# Reading the interface between a minibinder and an HPt domain

The starting design is a 63-residue minibinder of two helices joined by an acidic loop, and modelling cannot place it reliably on its target. That target is a histidine-containing phosphotransfer (HPt) domain protein from Desulfonatronum thiosulfatophilum.

Target sequence: MAPNLLENTQTDQAVSAVFDREGLLRRLMGDEEMVFSIMDMFLKTAAERISELNTRFEKNDMPAIWNEAHAIKGSALNAGFSAIAEVGVRLEQAAKEQDVAHISNLLIELERQYNLAQRFHRQQ

Starting binder: SLEARLRKLEEAYRLLEYFARELAEELASDDDDDDTIRFLVETLDRRMNKVKSEIERVKAEMR

Backbone model:
Amino acid sequence: MAPNLLENTQTDQAVSAVFDREGLLRRLMGDEEMVFSIMDMFLKTAAERISELNTRFEKNDMPAIWNEAHAIKGSALNAGFSAIAEVGVRLEQAAKEQDVAHISNLLIELERQYNLAQRFHRQQ
Amino acid sequence: SLEARLRKLEEAYRLLEYFARELAEELASDDDDDDTIRFLVETLDRRMNKVKSEIERVKAEMR
């Protein structure tokens, strides 16, 4: 249904699902260099938070998992990475429910979404 | 309009401030990720100062 539109509409929607670059650019008043810097910073700090999430998961530290997920959600929303933010929301809820299996699956999905975002950033 | 420009500038400032605060927390954790994080903090600070100066200029024009 959307093969032809991959380049503009479908590609833009996929980028918006992963990263809302135009929204961030607009919020930074057209400063392309700062958009790139914020993406770079977000991805670096997200990698560190994902590492911390995995450590806290191994320790079964649900409050810490919640805190890191909350931070990832906030950072991702501000930078326009909606897909990562959504995983963060789900991680918050799974930590509150102490749903170990769901957290495990969500951490795998978080890594996958992070890798997609990193690949998009590198191609910019 | 000057009001619309001011709102956009204030939104940009808040966004830069959010990430500057996040980077400062990274440095305070003694995580010493490398000179890249320190450079980003300095870059964000310079941009925040520029945006703040423009906010003040626009406010002065509105008076």

All structures and binding outcomes here are computed, and none has been measured. Each round makes substitutions in the baseline, the best design up to that point.

## The first helix, the loop and the second helix

Would you keep the variant with A12L and D33P, or drop it? Keep it; predicted binding improves, and it becomes the baseline. The binder now has a defined placement, with L12 on helix 1 resting against the target's L28 and M29. Leucine plausibly reaches this greasy patch better than alanine. P33 makes no lasting target contact but may stiffen the binder's loop, and the round cannot divide the credit.

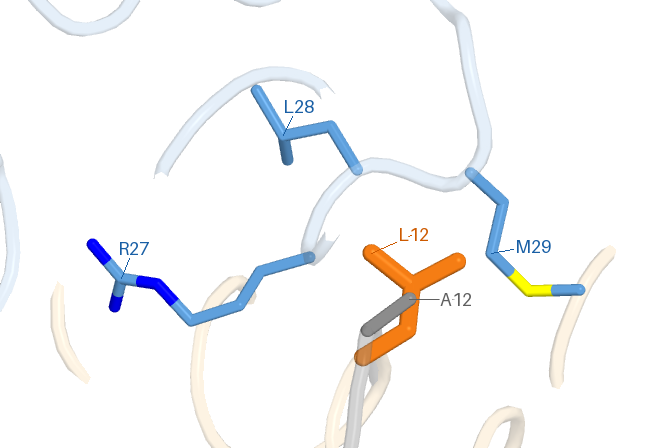
A12L beside target R27, L28 and M29, with the old side chain in gray, the new one in orange and target residues in blue. Here and below, any dashes link polar atoms that lie close in one sampled model; only those that persist from model to model count as bonds in the text.

Is there any binding benefit from T36V? No benefit and no harm are predicted, so the baseline stands. On helix 2, threonine and valine both only graze the target's D40 and K44. They are similar in shape, and the hydroxyl appears to contribute little.

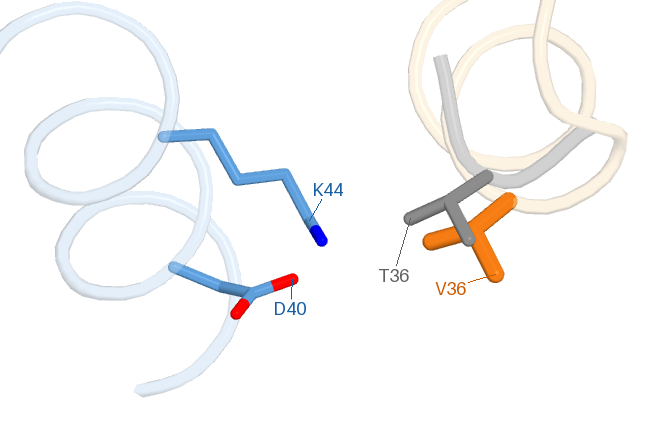
T36V with target D40 and K44.

Do L15V and F19L together make the binder stick better? No, predicted binding is far worse, and the pair is discarded. On helix 1, the baseline's L15 lies against the target's L28 and N78, while F19 nestles among target I38, M41, N78 and A79. The variant has no dependable placement. Both replacements are hydrophobic but smaller, so lost filling at either site could be responsible.

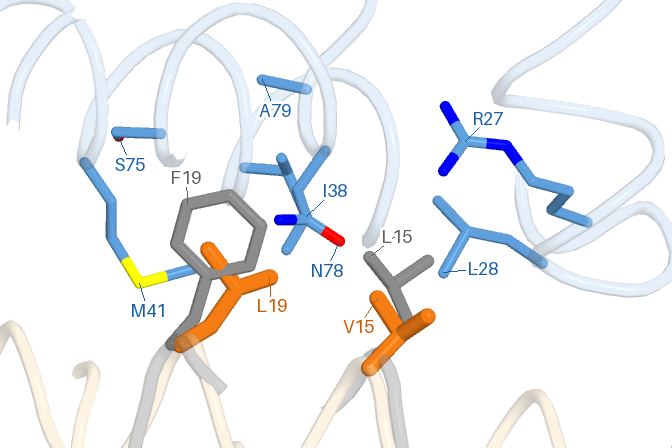
L15V and F19L, laid onto the baseline's pose, with target R27, L28, I38, M41, S75, N78 and A79.

Would F19V alone compromise the binder's hold? Yes, the predicted loss is large, and F19 stays. With valine replacing the ring, the model no longer settles on a binding position. Valine is probably too short to fill the pocket between the target's I38, M41, N78 and A79, suggesting that hydrophobicity alone is insufficient here.

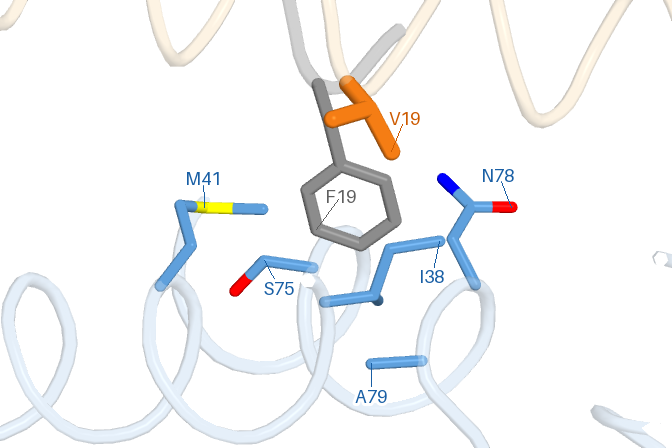
F19V with target I38, M41, S75, N78 and A79.

Does R47K help, hurt or make no difference? It helps predicted binding and joins the baseline. At this helix 2 position, arginine and lysine each form a salt bridge with the target's D31 and lean on its M34. Both offer a positive tip on a nonpolar stem, and the contacts do not explain lysine's advantage.

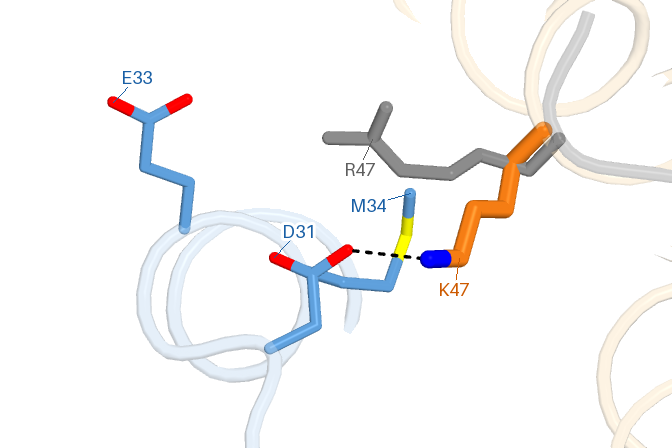
R47K with target D31, E33 and M34.

Would you keep or drop E22A combined with K47F? Drop it; predicted binding suffers badly. In the baseline, E22 on helix 1 hydrogen bonds to the target's S75, and K47 pairs with target D31. Neither alanine nor phenylalanine can supply those polar interactions, and the variant's placement becomes uncertain. Either loss, or both, may be the cause.

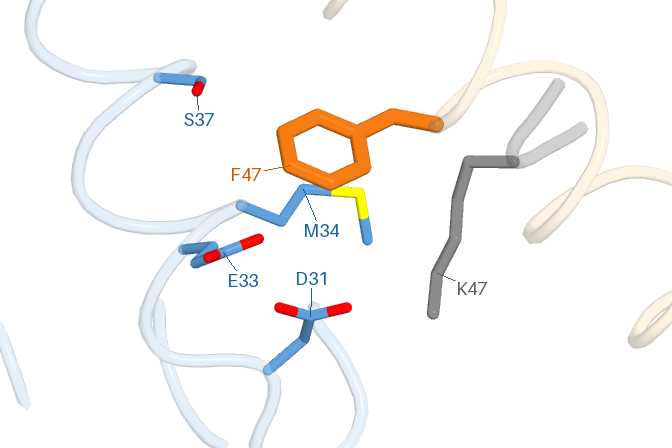
K47F with target D31, E33, M34 and S37.

Does F19N bring any binding benefit? None; it is predicted to be a severe liability and is rejected. The ring's contacts with target I38, M41, N78 and A79 give way to an unresolved placement. Asparagine is small and polar, so it likely leaves the pocket underfilled and is costly to bury there.

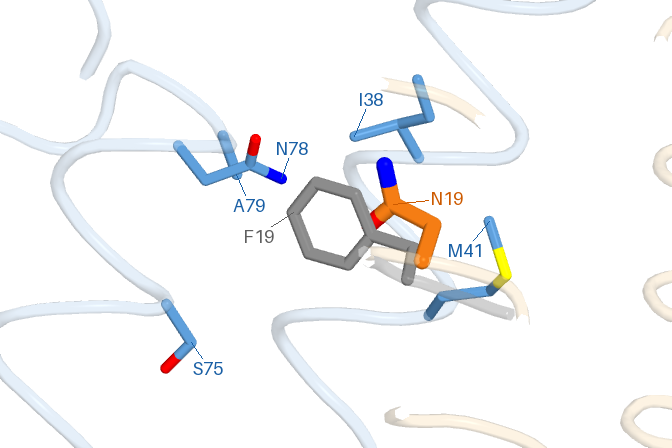
F19N with target I38, M41, S75, N78 and A79.

Does pairing T36E with S53A on helix 2 make the binder stick better? No, predicted binding stays roughly where it was, as does the baseline. T36, which now rests on the target's K44, becomes a glutamate that forms a salt bridge with that lysine but also approaches the negative target D40. Attraction and repulsion may cancel. Position 53 has no lasting target contact with either side chain, while binder L44 gains one with target M34.

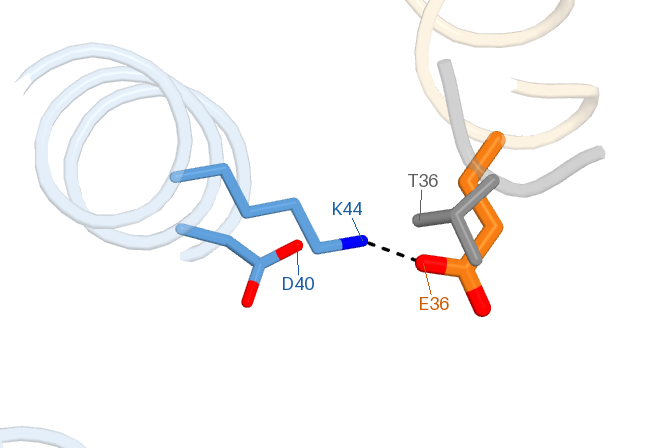
T36E with target D40 and K44.

Would L40V with K47L weaken the hold? Very likely; the predicted drop is large, and neither is retained. On helix 2, the baseline's L40 covers the target's S37 and M41, and K47 engages target D31 and M34. The variant cannot be placed with confidence. Valine has less reach and leucine has no charge for D31, but their effects cannot be separated.

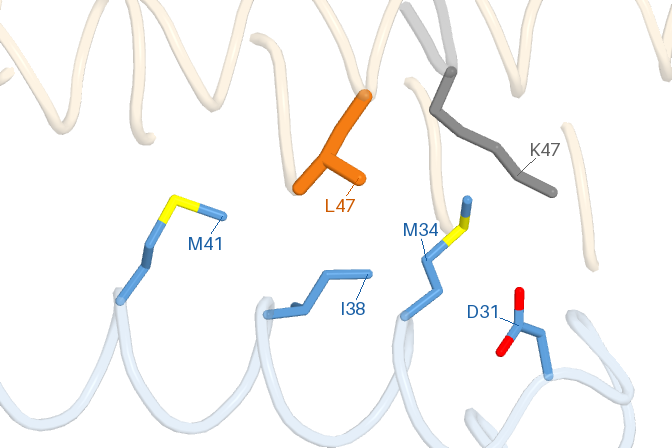
K47L with target D31, M34, I38 and M41.

## The middle of the first helix

Is Y18T with E26Q helpful, harmful or neutral? It is very harmful to predicted binding, so the baseline holds. Binder Y18 lies over the target's S75 and N78 and hydrogen bonds to the S75 backbone, while binder E26 sits near the like-charged target E48. No reliable placement survives the change. Glutamine should ease that repulsion, making the lost ring the likelier cause, though neither substitution is tested alone.

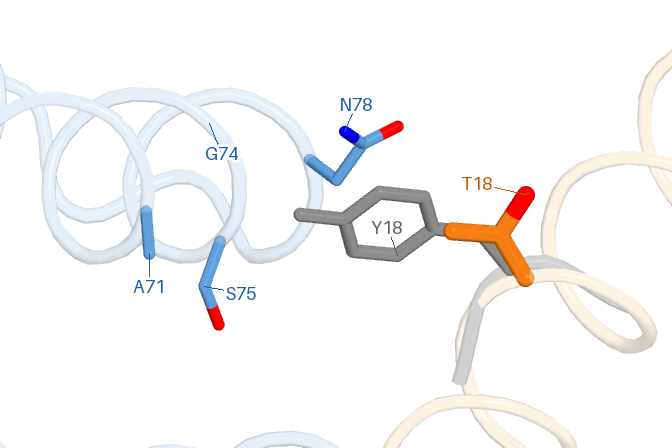
Y18T, laid onto the baseline's pose, with target A71, G74, S75 and N78.

Should L16E be kept or dropped? Drop it; predicted binding falls sharply. Binder L16 presses against the target's M34, and with glutamate the model finds no convincing arrangement. A carboxylate beside methionine would probably give up water without gaining a charged partner.

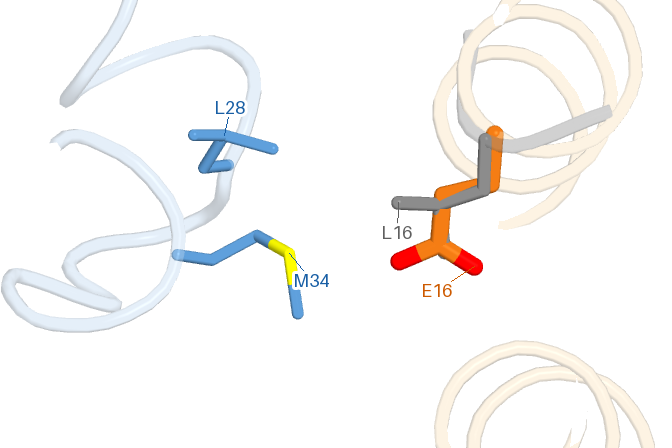
L16E, laid onto the baseline's pose, with target L28 and M34.

Is anything gained from F19Q with E22R? No, the pair is a major predicted liability and is set aside. It removes F19's ring from the pocket at target I38 and M41 and replaces E22, the hydrogen-bond partner of target S75. The placement becomes unreliable. Polar glutamine may suit the pocket as poorly as asparagine, although the charge reversal could also contribute.

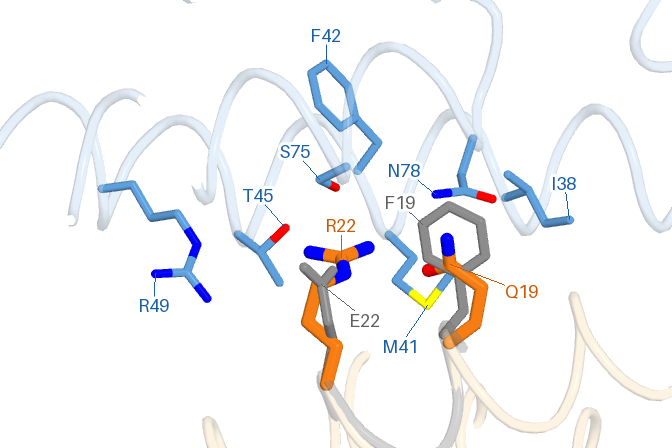
F19Q and E22R, laid onto the baseline's pose, with target I38, M41, F42, T45, R49, S75 and N78.

Do Y18F and F19W make the binder stick better? Yes, predicted binding improves, and both enter the baseline. W19 keeps phenylalanine's contacts, extends to the target's F42 and S75, and hydrogen bonds to the backbone of target N78. F18 gives up tyrosine's hydrogen bond but stays on target S75 and N78 and adds G74. Binder E22 also loses its bond to S75. Fuller occupation of the pocket by the larger ring is a plausible explanation, but the gain belongs to the pair.

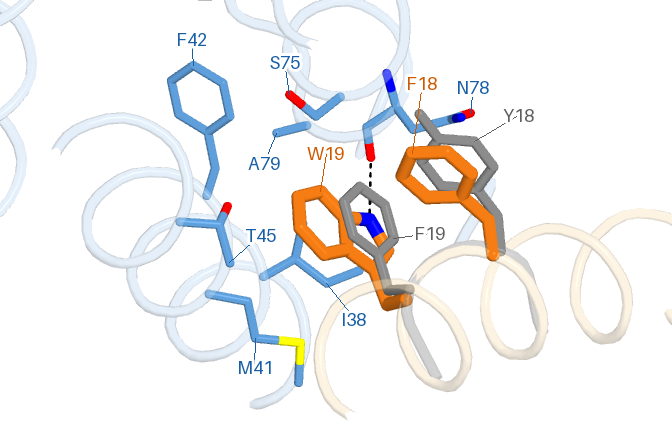
Y18F and F19W with target I38, M41, F42, T45, S75, N78 and A79.

Would W19A with E26K compromise the hold? Yes, severely according to the prediction, and the baseline is unchanged. K26 turns the repulsion with target E48 into a salt bridge and lies along target K44 and T45. However, A19 keeps only M41 of tryptophan's partners. Binder T36 also loses target K44, and binder L44 loses target M41. The emptied pocket probably outweighs the better charge match.

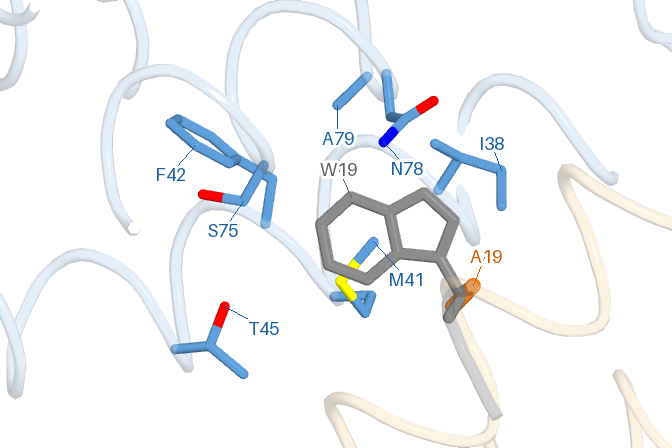
W19A with target I38, M41, F42, T45, S75, N78 and A79.

## The rim of the interface

Does R5Y with T43Q help, hurt or leave binding alone? The predicted effect is neutral, and neither is carried forward. Early in helix 1, R5 only brushes the target's M29, whereas Y5 rests on it. On helix 2, T43 skims target M34 and S37, whereas the longer Q43 leans on M34 and hydrogen bonds to target E33 and S37. The added contacts yield no clear gain, perhaps because water competes at these edges.

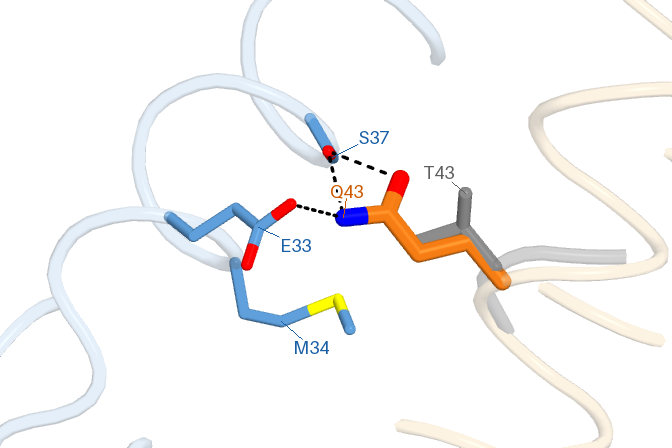
T43Q with target E33, M34 and S37.

Would you keep D30H or drop it? Either way, predicted binding hardly shifts, so the baseline retains D30. This loop aspartate has no lasting target contact, while histidine hydrogen bonds to the target's E48. A bond from a potentially mobile loop may be worth little.

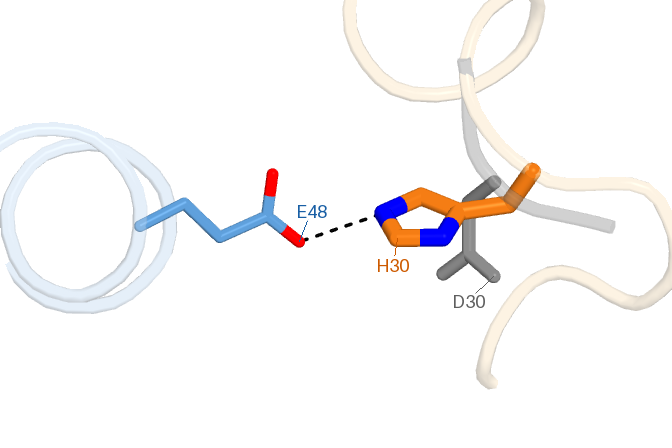
D30H with target E48.

## What this target wants from a binder

The best design is the baseline from round 13, carrying A12L, Y18F, F19W, D33P and R47K. Its interface is confidently modelled, and its predicted binding is far better than the starting design's.

Final binder: SLEARLRKLEELYRLLEFWARELAEELASDDDPDDTIRFLVETLDRKMNKVKSEIERVKAEMR

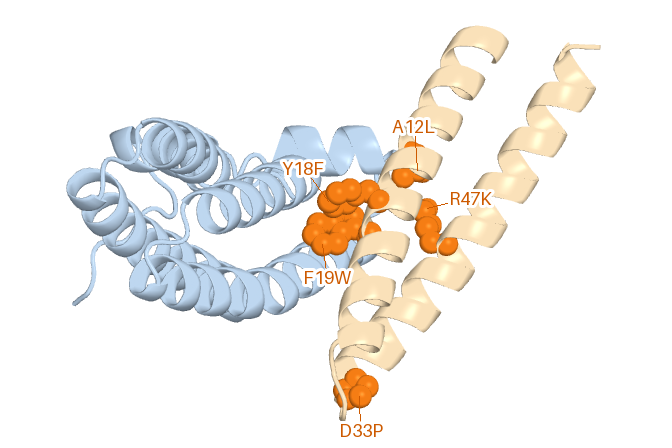
The whole final complex, with the target in pale blue, the binder in pale orange and side chains that differ from the start as orange spheres.

The predictions favor a large aromatic at binder position 19, filling the pocket lined by target I38, M41, F42, S75, N78 and A79. The best design pairs tryptophan there with phenylalanine at 18, over target G74, S75 and N78. Around them, binder L12 and L15 cover the target's L28 region, L16 meets target M34, and L23, L40 and L44 converge on target M41. Of these leucines, only L16 is replaced on its own, so the evidence for the others is less direct.

At binder position 47, the predictions favor lysine over arginine beside target D31, and both variants lacking that charge fare badly, though each carries another substitution. Binder E22 and E25 form salt bridges with target R49 in the final model, but their individual worth is untested. The same is true of relieving the repulsion between binder E26 and target E48.

The predictions argue against smaller or polar side chains at position 19 and an acidic one at 16. They give little reason to pursue the extra contacts tried at 5, 30, 36 and 43, and most favor keeping the aromatic and hydrophobic center well filled.